Designing a nanobody against a yam lipid-transfer protein

A phenylalanine sits in a loop of the target, beside a helical surface rich in alanine and threonine. This is the site under study on the non-specific lipid-transfer protein of Dioscorea cayennensis subsp. rotundata, and the binder is a 116-residue nanobody. All structures here are computed models of the pair, so the binding outcomes are predictions rather than measurements.

Target sequence: MKTNIVTTKTTICTLLLLLLFSTSLHLSSAAATVTCNTITTEAAPCLGFITGKVPRPPAACCTGLKQIVKSGTTVTARRAICQCMKNAIKEFPGVKEKFLSQLPKACHVSVSFPISSHTNCNKVH

Starting nanobody: QVQLVESGGGLVQPGGRLRLSCAASGFTGFVLEYQWYRQSPGTERELVAAINLAETKIDYGDSVKGRFTISRDNAKTTVYLEMNSLKPEDTATYYCSARTPRGTYWGRGTQVTVSS

Backbone model:
């Protein structure tokens, strides 16, 4: 009689399905955090630096940039971030490419694409 | 497609508390500042609180300092106004607004009534 073996396998399978269901709900909740509103809000403190009004990025700028980079967990997310930033930069008068190019180094942040009004976001990996 | 949707208004007794929410969506460029304004019939619209994102500043109207708090959620998509120690003089329609390089966008407002 092998009822214990079958019961154990059924119980393990049920627990695995519950765990997968739980992680799916968790991942769905996290996916709501990458929007252009969120990205440009996090980057707004950088405006004084990238327009040349202040000589260094404020702490809030660098914190926001780090959060933006952290939210880029997939190629699709990184391309969306790239496009949001590019469009926002193009729309804002007085942004200088010179200061944009300095921003990652000034904040000690590694970015997967150039922060520029000219970046080809479709080539971001 | 830009939207600002206020909620959380209602009727409350003097000394009571309310929390207003403003759900922001559809913005693709920089938002420089989110604001709460209020207006009673026959008066000018008055600034209640502002959070300036570009300058990292928070300001309050004199009549609400120490009683009201402006804040945002972790996802940066909702702006809050925490209202404590409410007075009849706080009765108004409360509006959320967003200042951008293209202009200022307004929600439709939510009514707050403070009455016995």
């Amino acid at each position: 009689m092998k009822t214990n073996i079958v019961t154990t396998k059924t119980t393990i399978c049920t627990l695995l399905l519950l765990l997968l269901f739980s992680t799916s709900l968790h991942l769905s909740s996290a996916a709501a955090t990458v929007t252009c509103n969120t990205i440009t809000t996090e980057a707004a403190p950088c405006l004084g630096f990238i327009t040349g009004k202040v000589p260094r990025p404020p702490a809030a700028c660098c914190t926001g940039l780090k959060q933006i980079v952290k939210s880029g967990t997939t190629v699709t997310a990184r391309r969306a971030i790239c496009q949001c930033m590019k469009n926002a930069i193009k729309e804002f008068p007085g942004v200088k490419e010179k200061f944009l190019s300095q921003l990652p180094k000034a904040c000690h942040v590694s970015v997967s694409f150039p922060i520029s009004s000219h970046t080809n976001c479709n080539k971001v990996h | 497609q830009v939207q600002l949707v206020e909620s959380g208004g209602g009727l409350v007794q003097p000394g009571g508390r309310l929390r207003l929410s403003c759900a922001a969506s559809g913005f693709t460029g920089f938002v420089l500042e989110y604001q709460w304004y209020r207006q009673s019939p026959g008066t000018e619209r008055e600034l209640v609180a502002a959070i300036n994102l570009a300058e990292t500043k928070i300001d309050y109207g004199d009549s609400v300092k120490g009683r009201f708090t402006i804040s945002r959620d972790n996802a940066k998509t909702t702006v809050y106004l925490e209202m404590n120690s409410l007075k009849p003089e706080d009765t108004a329609t409360y509006y959320c607004s967003a200042r951008t390089p293209r202009g200022t966008y307004w929600g439709r407002g939510t009514q707050v009534t403070v009455s016995s």

Numbering runs sequentially along each chain and follows no antibody scheme. At the start, the binder's CDR1 loop lays Phe30 against target Thr40, Ala43, Ala44, Leu47, Ala88 and Phe92. Binder Leu32 and Pro101 also meet that phenylalanine, while Arg102 in CDR3 forms a salt bridge with target Glu91. Every mutation is in the binder, and each mutant is compared with the baseline, the best design so far.

Q: Is this binder improved by G26Q?

A: It appears not; predicted binding is far worse. Binder Gly26 in CDR1 has no lasting contact with the target, so contacts do not explain why the mutant cannot be placed reliably. Glycine may allow a backbone turn that glutamine resists.

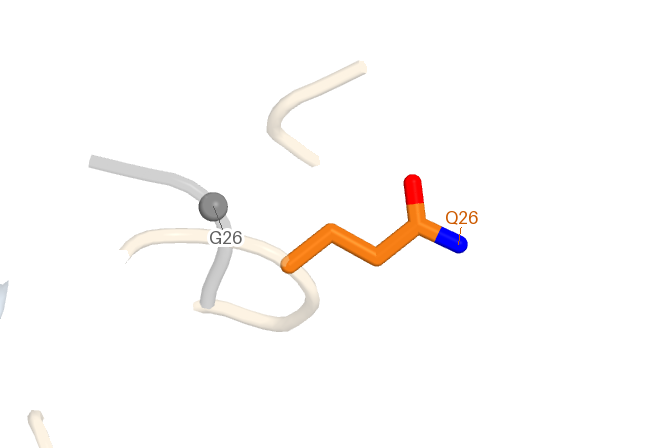
G26Q is overlaid on the baseline pose, old side chain gray and new orange, with no target residue (blue in close-ups) near enough to draw. Dashes in these pictures mark polar contacts in a single prediction; only those that persist from model to model count as bonds in the text.

Q: Suppose F27T were introduced. What would happen to binding?

A: It would probably weaken greatly. Binder Phe27 in CDR1 rests against target Asn37, and their backbones share a hydrogen bond. The mutant has no convincing docked position, perhaps because a small, branched threonine cannot support the loop as the ring does.

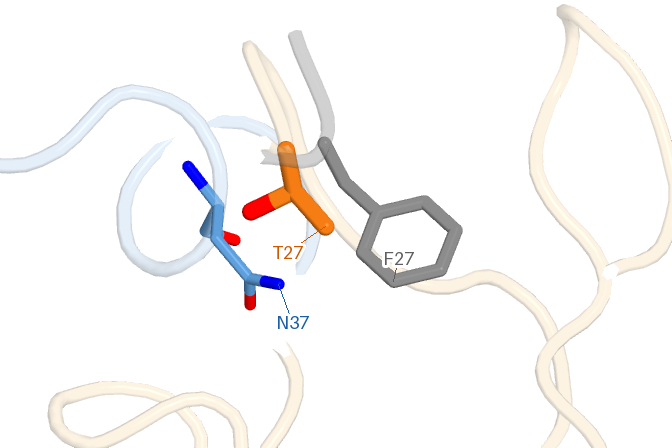
F27T is overlaid on the baseline pose beside target Asn37.

Q: Does F27H+F30Y leave binding unchanged?

A: No, predicted binding drops sharply. Both CDR1 rings become more polar, and the model finds no dependable complex. Tyrosine's hydroxyl may suit the largely nonpolar patch around binder Phe30 poorly, but either mutation could be responsible.

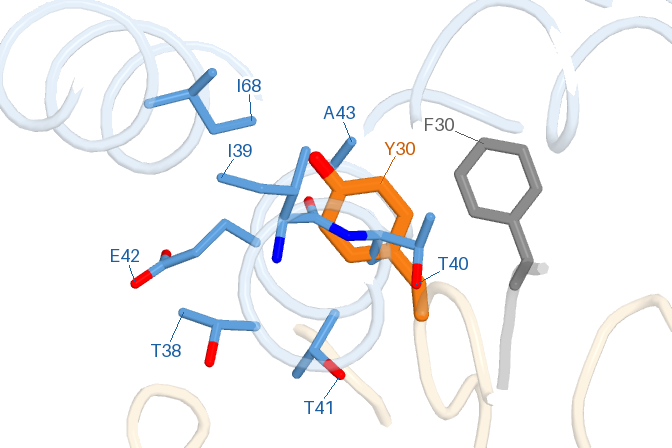
F30Y is overlaid on the baseline pose near target residues including Thr40, Thr41 and Ala43.

Q: Tell me if T56I compromises binding.

A: It doesn't; it is predicted to strengthen it. Binder Thr56 in CDR2 only grazes target Pro45 and Ala60, whereas isoleucine settles against target Pro45 and Pro58. Proline rings offer nonpolar surface, which plausibly favors a hydrocarbon side chain.

The framework contacts shift too. Binder Thr77 gains packing and a hydrogen bond with target Asn37, binder Ala75 loses its backbone hydrogen bond to target Thr38, and binder Lys76 leaves target Thr41 and Glu42. T56I joins the baseline.

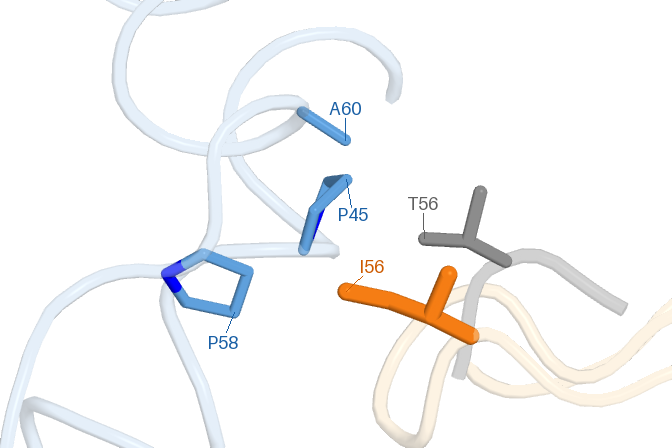
T56I is shown with target Pro45, Pro58 and Ala60.

Q: If the I56G+G103T mutant were made, would it lose grip on the target?

A: Yes, its grip is expected to loosen. Glycine at binder position 56 gives up the packing against target Pro45 and Pro58, while CDR3 position 103 makes no steady contact before or after. The lost packing is the likelier cause, though the pair leaves this unproven.

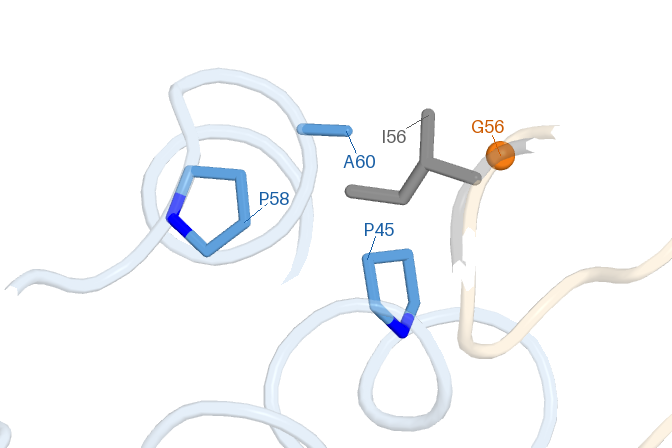
I56G is shown with target Pro45, Pro58 and Ala60.

Q: Is the baseline improved by Y34A?

A: It appears not; modelled binding worsens greatly. Binder Tyr34 in CDR1, initially hydrogen-bonded to target Asn37, only brushes Asn37 and Thr41 in this baseline, and alanine holds neither. That small loss hardly explains the result, so the effect may be indirect. Binder Leu53 leaves target Ala44 and binder Thr77 leaves target Asn37, while binder Lys76 returns to target Thr41 and forms a salt bridge with Glu42.

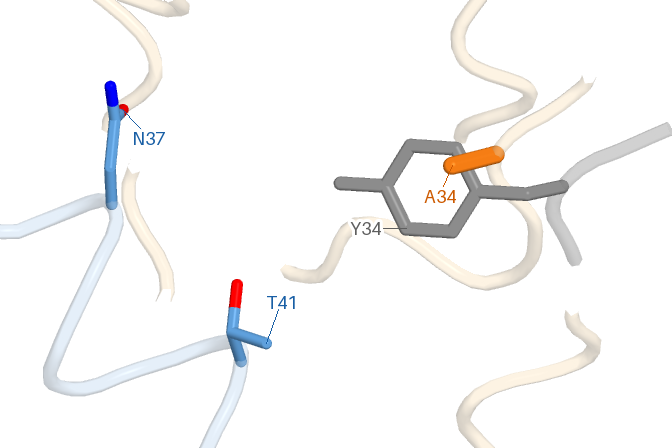
Y34A is shown with target Asn37 and Thr41.

Q: Suppose P101W were introduced. How would binding respond?

A: It would likely improve. Binder Pro101 in CDR3 touches only target Phe92. Tryptophan keeps that contact, extends to target Pro93 and forms a hydrogen bond with the backbone of target Glu91. Its broad ring and NH donor seem well matched to this stretch, even though binder Ala54 loses its packing against target Leu47. The baseline now carries T56I+P101W.

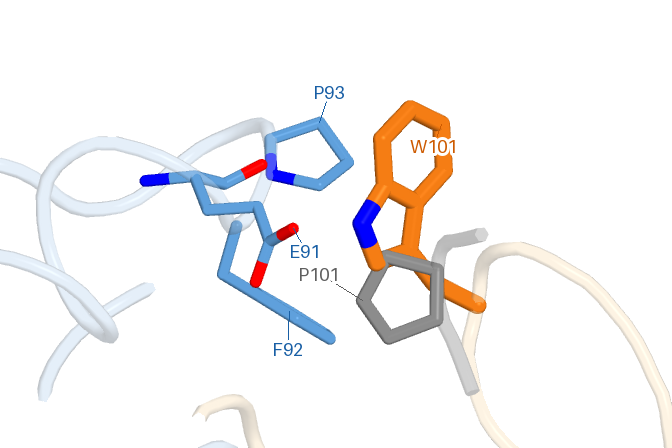
P101W is shown with target Glu91, Phe92 and Pro93.

Q: Does G26Q+G29Y leave binding unchanged?

A: No, computed binding falls steeply, and no trustworthy arrangement emerges. In the baseline, the backbone of binder Gly29 hydrogen-bonds to target Thr40, a close approach that tyrosine might obstruct. However, G26Q is damaging by itself in the starting design, so G29Y cannot be singled out.

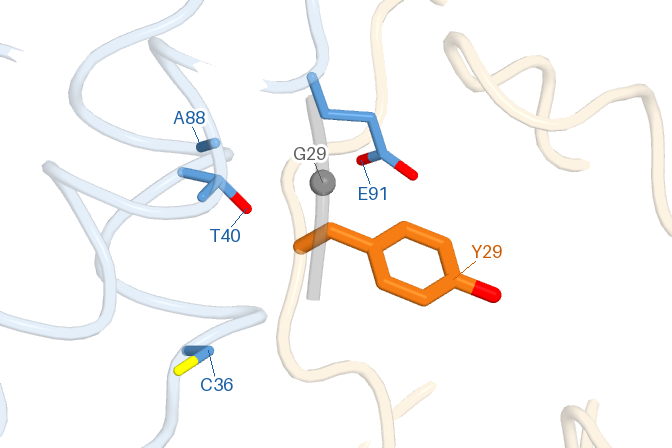
G29Y is overlaid on the baseline pose with target Cys36, Thr40, Ala88 and Glu91.

Q: Tell me if G29L+L53W compromises binding.

A: Yes, severely, according to the prediction. Leucine adds bulk where binder Gly29 approaches target Thr40, and tryptophan enlarges CDR2's Leu53, which lies against target Thr41 and Ala44. Crowding at either place could explain why the mutant has no well-defined binding position.

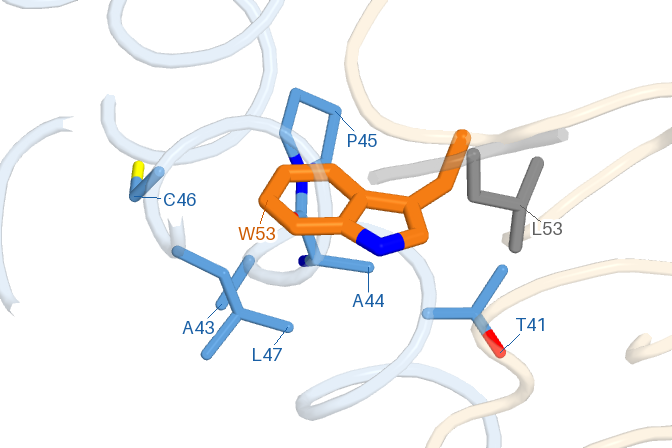
L53W is overlaid on the baseline pose near target residues including Thr41, Ala44 and Leu47.

Q: If the T28S mutant were made, would it lose grip?

A: No, its predicted grip stays about the same. Binder Thr28 in CDR1 leans on target Cys36, while serine lightly touches target Cys36, Thr40 and Ala88. Threonine's extra methyl group apparently matters little. With no clear gain, the baseline keeps threonine.

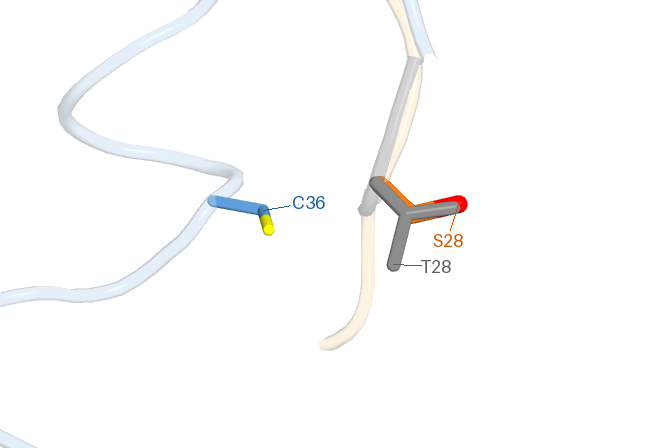
T28S is shown with target Cys36.

Q: Is the binder improved by F30V+I56L?

A: It appears not; predicted binding is much weaker, and the docking becomes uncertain. Valine is probably too short to span the patch that binder Phe30 covers, from target Thr40 across to Phe92. Leucine also reshapes the side chain facing target Pro45, Pro58 and Ala60, so the cost may be shared.

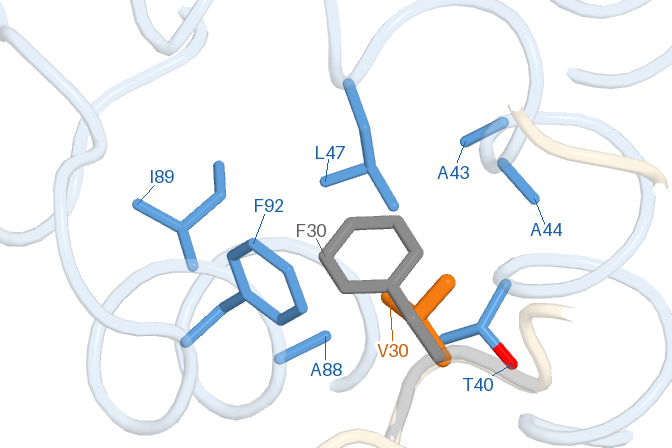
F30V is overlaid on the baseline pose near target residues including Thr40, Leu47, Ala88 and Phe92.

Q: Suppose G26Q alone were added to the T56I+P101W baseline. What would happen?

A: Binding would probably weaken greatly again. Binder Gly26 still has no steady target partner, yet replacing it leaves no reliable complex, consistent with a role in loop shape. G26Q is therefore enough to account for the G26Q+G29Y result.

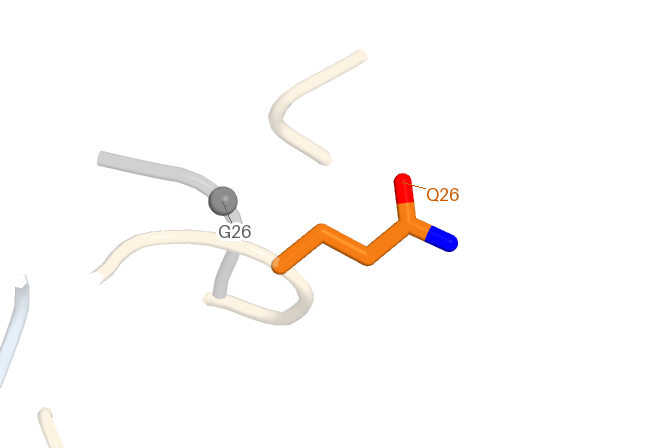
G26Q is overlaid on the baseline pose, with no target residue close enough to draw.

Q: Does V31P leave binding unchanged?

A: No, modelled binding goes far down. Binder Val31 only skims target Asn37 and Ala44, too little to explain the loss of a credible complex. Proline restricts the backbone and removes its NH, which may distort CDR1 next to Phe30.

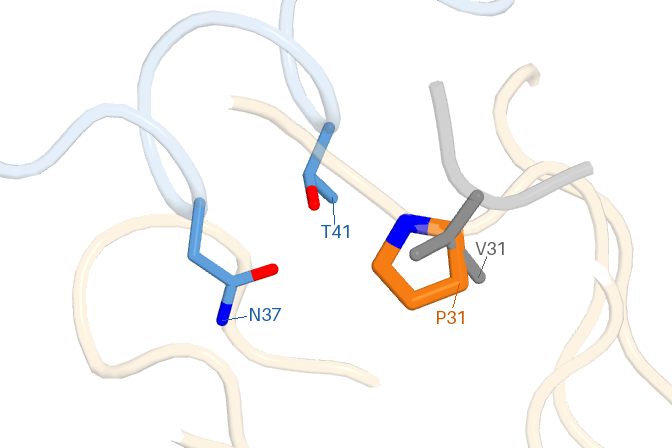
V31P is overlaid on the baseline pose with target Asn37 and Thr41.

Q: Tell me if Y34E+A54V compromises binding.

A: It doesn't; predicted binding strengthens. Binder Ala54 in CDR2 scarcely reaches target Ala44, Pro45 and Leu47, whereas valine fits against Ala44 and Leu47, plausibly filling a nonpolar gap. Binder Glu34 makes no steady target contact, so a ring is not essential there, and its contacts do not explain the contrast with Y34A.

Elsewhere, binder Arg72 and Asn74 come to rest on target Thr41, and binder Trp101 adds a hydrogen bond to target Glu91. Binder Leu53, Ile56 and Thr77 lose packing against target Ala44, Pro58 and Thr38, respectively. Neither mutation can take sole credit, and both enter the baseline.

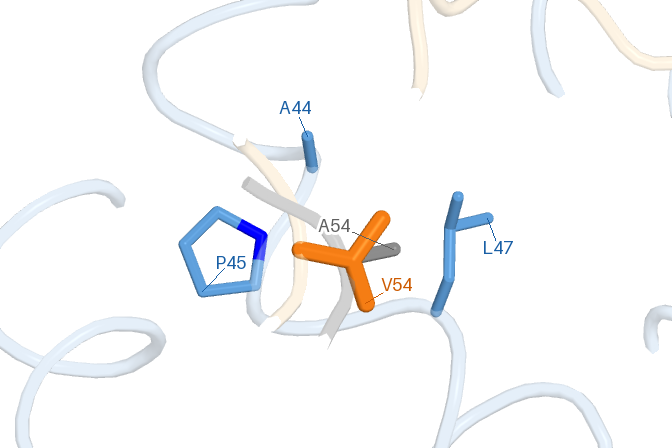
A54V is shown with target Ala44, Pro45 and Leu47.

Q: If the F30H mutant were made, would it lose grip?

A: Yes, its grip is expected to loosen drastically, with no dependable docked position. Histidine keeps a flat ring at binder position 30 but is smaller and more polar. This isolated mutation suggests that the patch around target Ala43, Leu47 and Phe92 needs a large hydrophobic partner.

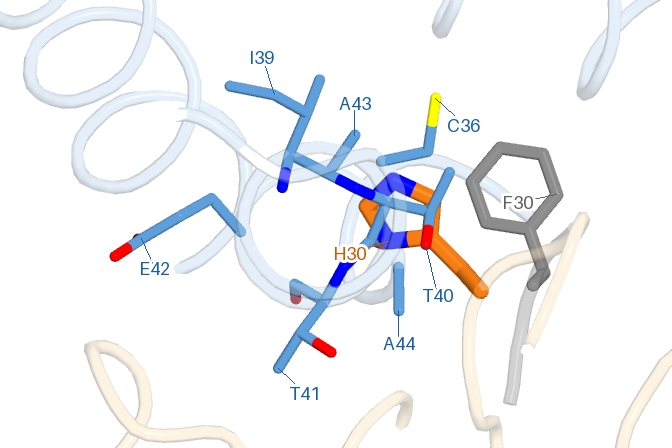
F30H is overlaid on the baseline pose near target residues including Thr40, Ala43 and Ala44.

The best design overall is Y34E+A54V+T56I+P101W. It is predicted to bind far better than the starting nanobody, with a confidently modelled interface.

Final sequence: QVQLVESGGGLVQPGGRLRLSCAASGFTGFVLEEQWYRQSPGTERELVAAINLVEIKIDYGDSVKGRFTISRDNAKTTVYLEMNSLKPEDTATYYCSARTWRGTYWGRGTQVTVSS

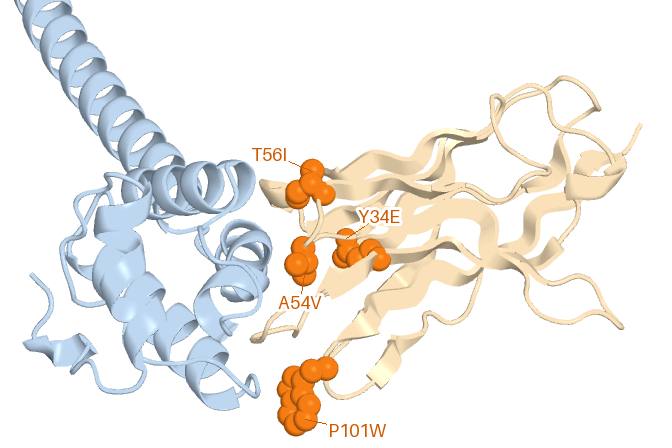
The final complex shows the target in pale blue and the binder in pale orange, with side chains that differ from the start as orange spheres.

The predictions favor a binder that keeps Phe30 on the target's nonpolar patch, Phe27 against target Asn37 and Leu32 against target Phe92, with the Gly29 backbone bonded to target Thr40. In CDR2, they favor medium-sized hydrophobic side chains: Leu53 on target Thr41, Val54 (introduced together with Glu34) on target Ala44 and Leu47, and Ile56 on target Pro45. In CDR3, Trp101 supplies packing and hydrogen bonds along target Glu91 to Pro93, beside the salt bridge made by binder Arg102. The polar framework residues Arg72, Asn74 and Thr77 line the target helix from Asn37 to Glu42.

Binder position 28 accepts threonine or serine, but the other CDR1 positions tried look less forgiving. The predictions argue against glutamine at 26, threonine at 27, smaller or more polar side chains at 30, proline at 31, alanine at 34, and added bulk at 29 and 53 together. They favor preserving the shape of CDR1 while extending nonpolar contact from CDR2 and CDR3.